User: The target is a flagellar protein from Bacilli: MNQLQTVFDITVEMKQILDKDISSNEREATIEQLNNLLLQREPFLEQLTPPFSEQEDLLGKKLVLLNQEVQHLMDQLFSTLKTEIKQMNRQKKSNKNYTNPYHNVHVMDGMYLDKKK
The starting nanobody, numbered sequentially like the target, is: EVQLLESGGGLVQPGGSLRLSCAASGRTSSISAMAWFRQAPGKERELVSEIYSLGVTNYADSVKGRFTISRDNSKNTLYLQMNSLKPEDTAVYYCNAEEWVRGGSVNYWGQGTLVTVSS

Predicted complex (target, then binder):
């Protein structure tokens, strides 16, 4: 329970960050903050092992739904950044270092739920 | 910080239909799930149906196929379409909004709207 609760709480924090209005000058800092939260979350997610209690099953269901919403919001944020990079590249600069910041979120859905099934 | 106001209750004959509405105001973007609960006289409050922010729905077995939950995000309004009503559906119906927070959740409740199914 404590490991799953920690994953849930970190994911709630990500949701709260994504719910704010994120201006263009805040966007890179926000993505870095989200990436740090994903890194913090990963060890707790990797330690989740079946069997799960009834309380853990309920919280896990909420986590899957919450994670889907976070993934959707991160897709929107990443799409906006990608557009800005294309505009900068058309003018004079290239930035090849951006990656998909929500990759671990998608893998978590598959790994966590597959273990339960 | 979220306020909920139900409407649409009333008296209806068995087999009839009603549509409940719940107007949400305040900081509604933080809401993770909305739901309808009901409480019949002398009984505990029970979940009727729920809807999550991306549209996933759930229904109590007793109302499946008869009730439909829906949400109009442009009006911040939750609906419950109730068809094929039975006397056992008589209850005060409450709108609920749930915000998921670290360590738990915060629940917001409306004042309720009475549905009476009687001939």
């Amino acid at each position: 329970m404590n490991q799953l609760q920690t994953v849930f709480d970190i994911t709630v924090e990500m949701k709260q960050i994504l719910d704010k209005d994120i201006s263009s000058n805040e966007r890179e800092a926000t993505i870095e903050q989200l990436n740090n939260l994903l890194l913090q979350r990963e060890p707790f997610l990797e330690q989740l092992t079946p069997p799960f209690s009834e309380q853990e099953d309920l919280l896990g269901k909420k986590l899957v739904l919450l994670n889907q919403e976070v993934q959707h919001l991160m897709d929107q944020l990443f799409s906006t950044l990608k557009t800005e990079i294309k505009q900068m590249n058309r003018q004079k600069k290239s930035n090849k270092n951006y990656t998909n910041p929500y990759h671990n979120v998608h893998v978590m859905d598959g790994m966590y739920l597959d273990k339960k099934k | 910080e979220v306020q909920l106001l139900e409407s649409g209750g009333g008296l209806v004959q068995p087999g009839g239909s009603l549509r409940l509405s719940c107007a949400a105001s305040g900081r509604t973007s933080s809401i993770s799930a909305m739901a309808w609960f009901r409480q019949a006289p002398g009984k505990e409050r029970e979940l009727v149906s729920e809807i999550y922010s991306l549209g996933v729905t759930n229904y109590a077995d007793s109302v499946k196929g008869r009730f439909t939950i829906s949400r109009d995000n442009s009006k911040n309004t939750l609906y419950l379409q109730m068809n094929s009503l039975k006397p056992e559906d008589t209850a005060v119906y409450y709108c609920n909004a749930e915000e998921w927070v670290r360590g738990g959740s915060v629940n917001y409740w409306g004042q309720g709207t009475l549905v009476t199914v009687s001939s």

Model: All structures and binding outcomes here are computed predictions, not assay results.

User: Does Tyr52Asn make the nanobody a tighter or a looser binder?

Model: Far looser, by prediction. Binder Tyr52, in CDR2, rests against target Leu65, and with asparagine no reliable pose emerges. A short polar amide is probably a poor replacement for an aromatic ring over leucine. The starting sequence remains the working design.

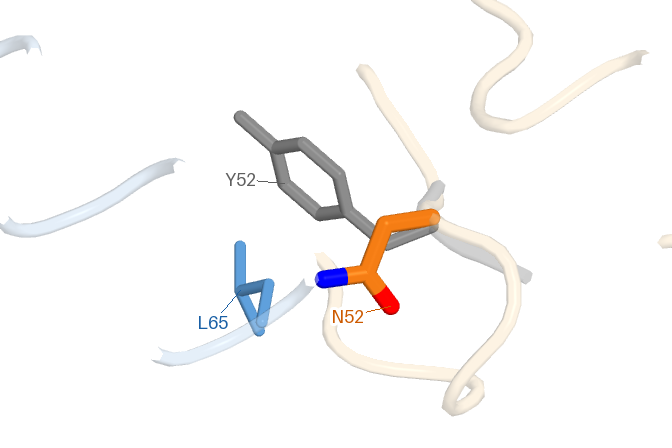
Tyr52Asn overlaid on the earlier pose by target Leu65, with the old side chain gray, the new one orange and the target blue. Each close-up shows one of several predicted models, with close polar atoms joined by dashes; only those that persist from model to model count as bonds in the text.

User: Does the Ser29Thr variant hold the target more tightly?

Model: Seemingly not; its predicted grip stays similar. Either residue at this CDR1 position only grazes target Lys15 and Asp19, so the extra methyl group appears to matter little. Ser29 stays.

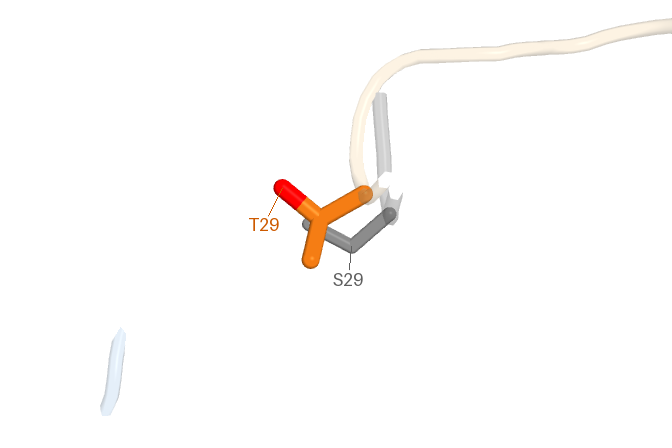
Ser29Thr, with no target residue near enough to draw.

User: I'm considering ordering Gly103Ala. Does it bind better or worse than the working design?

Model: Much worse, in the prediction. The backbone of binder Gly103, in CDR3, hydrogen-bonds to target Asp9, while the variant cannot be placed with confidence. The loop may need a conformation that glycine adopts easily, or may lack room for a methyl group. Gly103 stays.

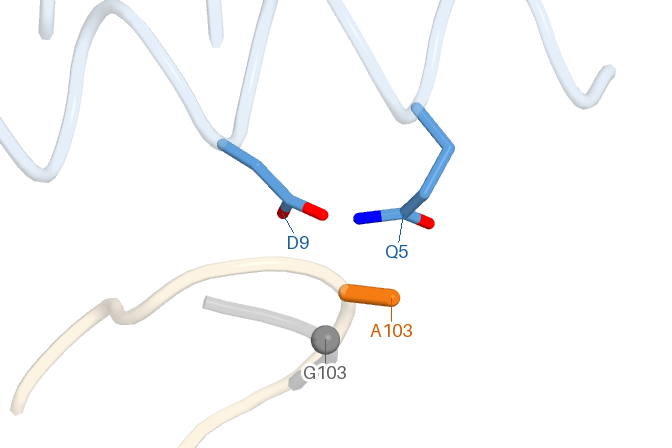
Gly103Ala overlaid on the earlier pose, near target Gln5 and Asp9.

User: Is binding better after Leu54Lys?

Model: No, it is predicted to be far worse. Binder Leu54, in CDR2, lies against target Gln68 and Glu69. Lysine might seem a natural partner for glutamate, but it gives no dependable complex. The site may prefer nonpolar contact with the hydrocarbon parts of those side chains. The substitution is dropped.

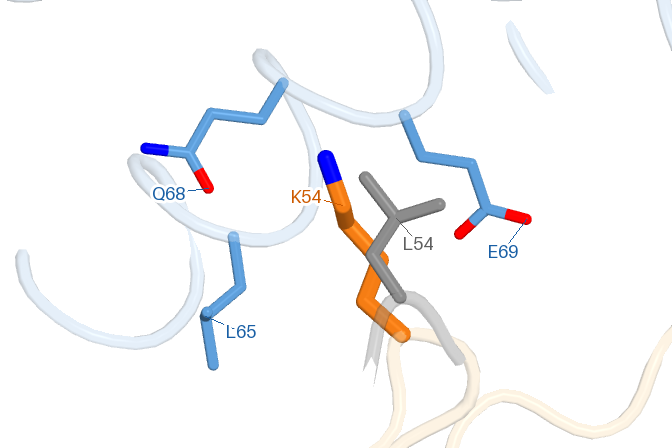
Leu54Lys with target Leu65, Gln68 and Glu69.

User: Do Tyr52Phe, Leu54Phe and Glu98Pro together enhance binding?

Model: No, they sharply reduce predicted binding. The original residues contact target Leu65, lean on Gln68 and Glu69, and form a salt bridge with Lys62, respectively. The variant has no trustworthy pose. Proline removes the charge at CDR3 position 98 and constrains the backbone, but this round cannot separate that from the phenylalanines. None is kept.

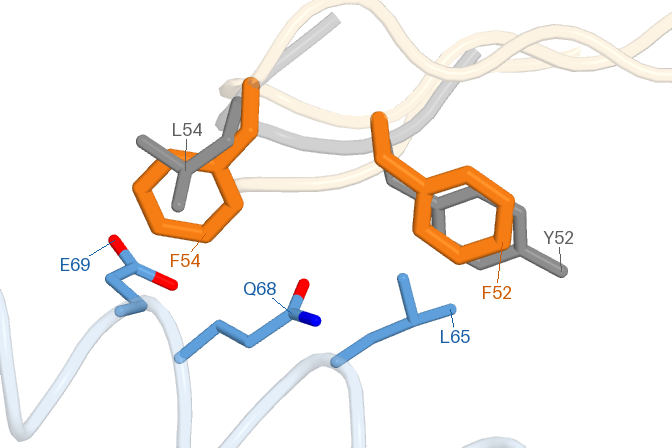
Leu54Phe and Tyr52Phe overlaid on the earlier pose, with target Leu65, Gln68 and Glu69.

User: With Tyr52His, Ser53Met and Arg102Lys, is the binder tighter or looser?

Model: Far looser, as modelled. In the working design, Tyr52 covers target Leu65, Ser53 hydrogen-bonds to Glu69, and Arg102 lies against Asp9 while forming a salt bridge with Glu13. Although lysine preserves the charge, no convincing complex forms. Any of the substitutions could be responsible, and all are discarded.

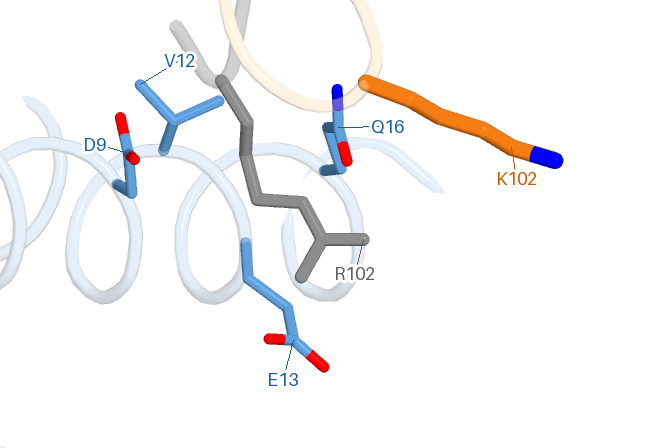
Arg102Lys overlaid on the earlier pose, with target Asp9, Val12, Glu13 and Gln16.

User: Does a variant with Ser53Tyr, Leu54Val and Arg102Pro hold on more tightly?

Model: Seemingly yes; predicted binding improves. Binder Tyr53 trades serine's hydrogen bond for packing against target Glu69 and His72, while binder Ser32, in CDR1, gains a hydrogen bond to Glu69. Val54 keeps leucine's contacts with Gln68 and Glu69. Pro102 gives up the Glu13 salt bridge but sits against Asp9 and Val12.

Broader packing and a stiffer CDR3 may outweigh the lost salt bridge, though this round credits no single substitution. All three enter the working design.

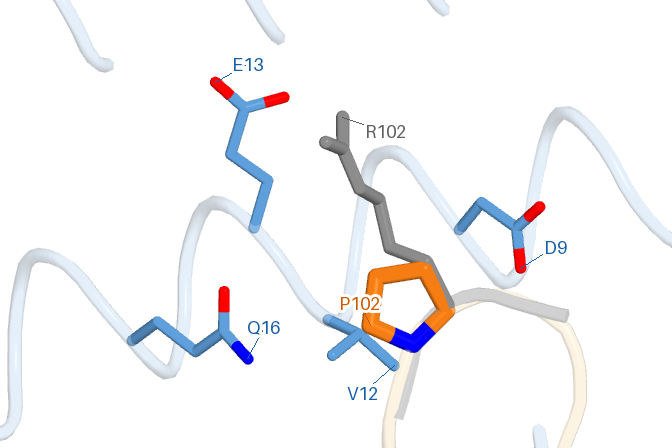
Arg102Pro with target Asp9, Val12, Glu13 and Gln16.

User: Would Ser32Thr, Tyr52His and Pro102Gly together bind better or worse?

Model: Far worse, the prediction says. They alter the binder's hydrogen bond to target Glu69, its contact with Leu65, and its packing on Asp9 and Val12, and the resulting pose is unreliable. Glycine could loosen CDR3 and histidine could cover leucine poorly, but the effects are entangled. The working design stands.

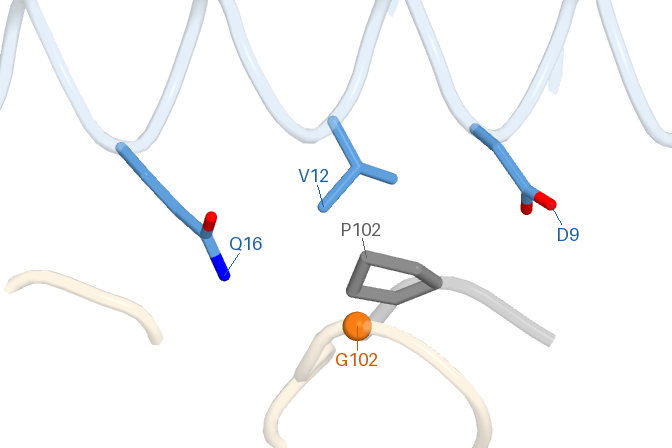
Pro102Gly overlaid on the earlier pose, with target Asp9, Val12 and Gln16.

User: Is binding better after Ile31Val, Tyr53Gln and Gly103Ala?

Model: No, computed binding falls steeply. Binder Ile31 only skims target Glu69, Tyr53 lies against Glu69 and His72, and Gly103 bonds to Asp9. The variant finds no clear placement. Gly103Ala is damaging alone in the starting design and might suffice here, so we learn little about the others. None carries forward.

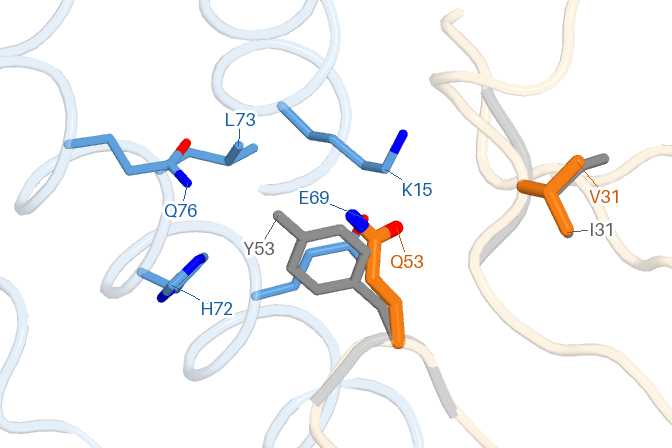
Tyr53Gln and Ile31Val overlaid on the earlier pose, with target Lys15, Glu69, His72, Leu73 and Gln76.

User: Does Ser32Gly enhance binding?

Model: No, it greatly reduces predicted binding. Binder Ser32 hydrogen-bonds to target Glu69, and with glycine there is no credible pose. Losing the hydroxyl probably removes that bond, and added flexibility may unsettle CDR1. Ser32 stays.

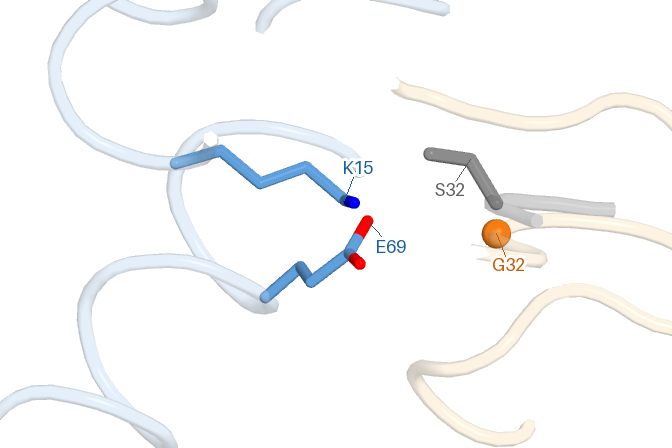
Ser32Gly overlaid on the earlier pose, with target Lys15 and Glu69.

User: Do Ser29Arg, Glu98Phe and Gly104Ser give a tighter or a looser binder?

Model: A far looser one, by prediction. Binder Ser29 lightly brushes target Lys15 and Asp19, Gly104 brushes Phe8, and Glu98 pairs with Lys62. The variant's placement is uncertain. Losing the salt bridge is a plausible cause, but Glu98 is not changed alone, so that remains an inference. All three are dropped.

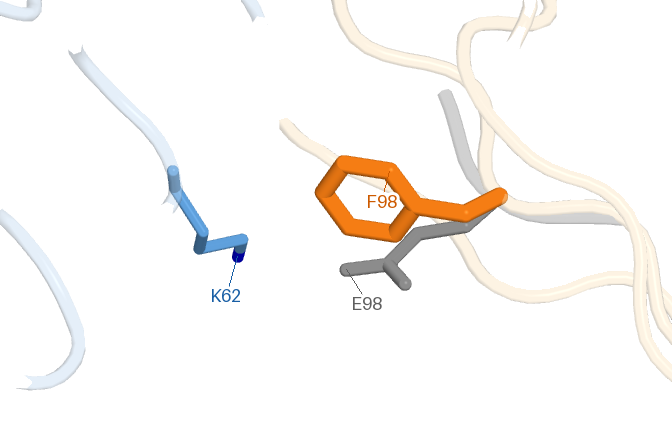
Glu98Phe overlaid on the earlier pose, beside target Lys62.

User: Does Trp100Tyr hold the target more tightly?

Model: Seemingly yes; the modelled grip strengthens. Binder Trp100, in CDR3, nestles against target Phe8, Lys62, Leu65 and Leu66. Tyrosine keeps Phe8, Lys62 and Leu66, and exchanges Leu65 for Val12. The smaller ring may fit this largely hydrophobic patch between helices more comfortably. Tyr100 joins the working design.

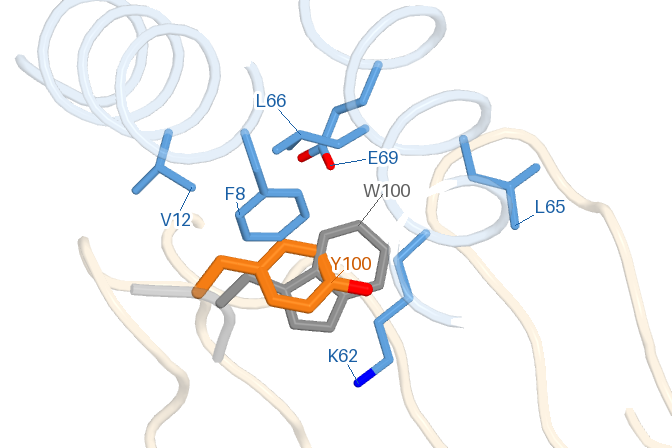
Trp100Tyr with target Phe8, Val12, Lys62, Leu65, Leu66 and Glu69.

User: I'm thinking of ordering Val56Ile. Does it bind better or worse?

Model: Much worse, as computed. Binder Val56, in CDR2, sits against target Leu65, whereas isoleucine makes only glancing contact with Leu65 and Gln68. The pose shifts, and binder Tyr100 loses its contact with target Val12. Even one extra carbon seems enough to disturb the fit across the interface. Val56 stays.

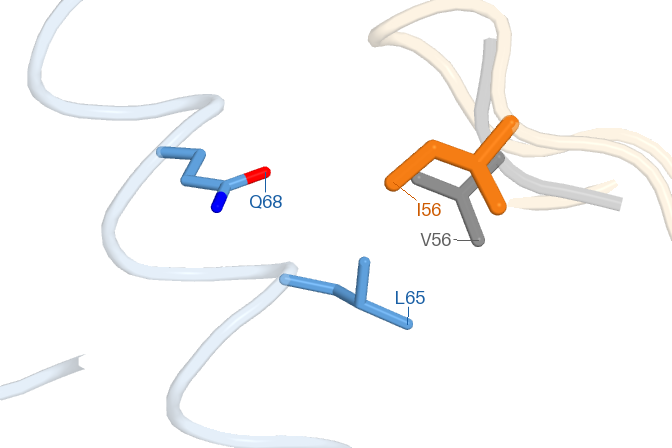
Val56Ile with target Leu65 and Gln68.

User: Is binding better after Tyr53Ser?

Model: No, it is predicted to be worse. Returning to serine restores the hydrogen bond to target Glu69 but removes the ring that now packs against that residue. This round isolates position 53 and suggests that the ring's broad contact is worth more than the bond. Tyr53 stays.

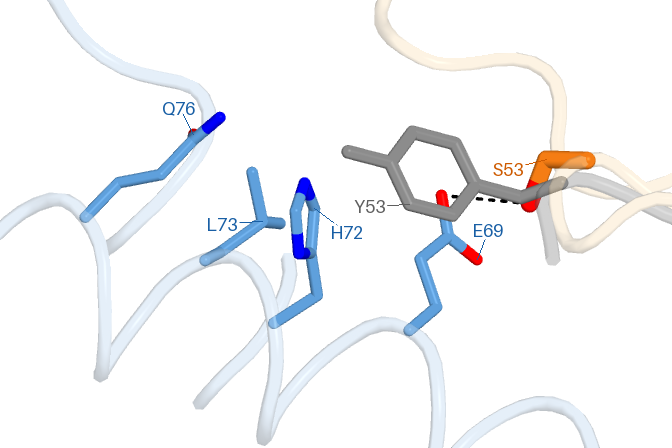
Tyr53Ser with target Glu69, His72, Leu73 and Gln76.

User: Does Val54Asp enhance binding?

Model: No, expected binding drops heavily. Binder Val54 now touches target Gln68, Glu69 and His72, and aspartate yields no reliable complex. Repulsion from Glu69 may contribute, but lysine also fares badly here, so the shared explanation is probably that the site favors a nonpolar side chain over either charge. Val54 stays.

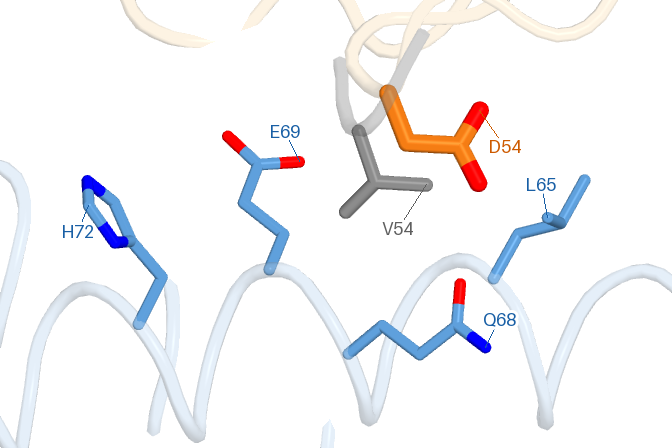
Val54Asp with target Leu65, Gln68, Glu69 and His72.

User: Is Ser30Asn a tighter or a looser binder?

Model: Looser, in the prediction. Both serine and asparagine at this CDR1 position make only marginal contact with target Lys15 and Asp19, so the contacts don't explain the decline. Ser30 stays.

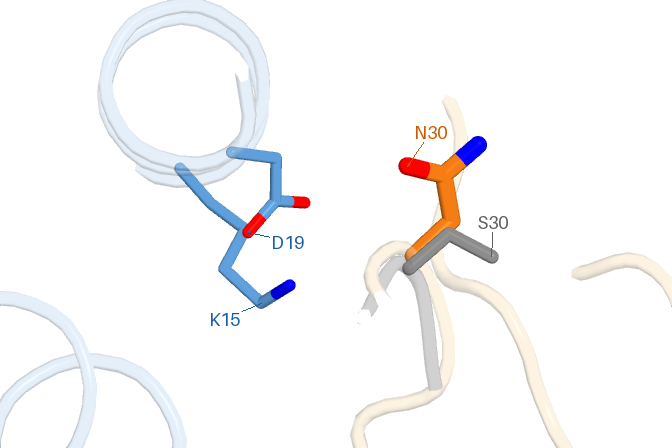
Ser30Asn with target Lys15 and Asp19.

User: Does a variant with Tyr52Arg, Tyr53Asn and Gly103Ala hold on more tightly?

Model: Seemingly not; its predicted grip is far looser. It replaces the rings lying on target Leu65 and Glu69, along with the glycine bonded to Asp9, and no convincing pose remains. Each position also suffers from a single substitution in another round, so the blame cannot be assigned. None is kept.

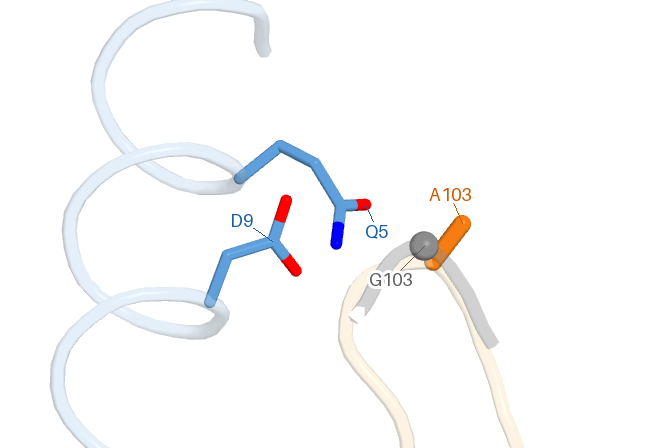
Gly103Ala overlaid on the earlier pose, with target Gln5 and Asp9.

User: Which design comes out best overall?

Model: The working design carrying Ser53Tyr, Leu54Val, Trp100Tyr and Arg102Pro. It is predicted to bind far better than the start, with moderate confidence in the modelled interface.

Its sequence is: EVQLLESGGGLVQPGGSLRLSCAASGRTSSISAMAWFRQAPGKERELVSEIYYVGVTNYADSVKGRFTISRDNSKNTLYLQMNSLKPEDTAVYYCNAEEYVPGGSVNYWGQGTLVTVSS

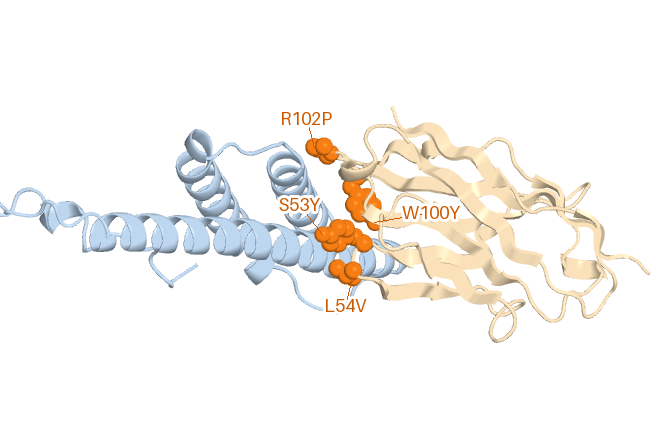
The final complex, with the target pale blue, the binder pale orange and the side chains that differ from the start as orange spheres.

User: What does this target want from a binder?

Model: The predictions favor closely fitted packing against its helices, supported by polar contacts. In CDR3, that means an aromatic ring at 100, with tyrosine preferred to tryptophan, against target Phe8, Val12, Lys62 and Leu66. Glycine at 103 makes the backbone hydrogen bond to Asp9. Pro102 against Asp9 and Val12, and Glu98 paired with Lys62, also belong to the best design, though neither is tested alone.

In CDR2, they favor Tyr52 and the compact Val56 over target Leu65, tyrosine at 53 against Glu69, and a small nonpolar residue at 54 against Gln68, Glu69 and His72. In CDR1, Ser32 supplies a hydrogen bond to Glu69. Position 29, whose backbone bonds to Lys15 in the final model, tolerated threonine in the starting design.

The predictions argue against either charge at 54, extra bulk at 56 or 103, small polar replacements for the tyrosines at 52 and 53, glycine at 32 and asparagine at 30.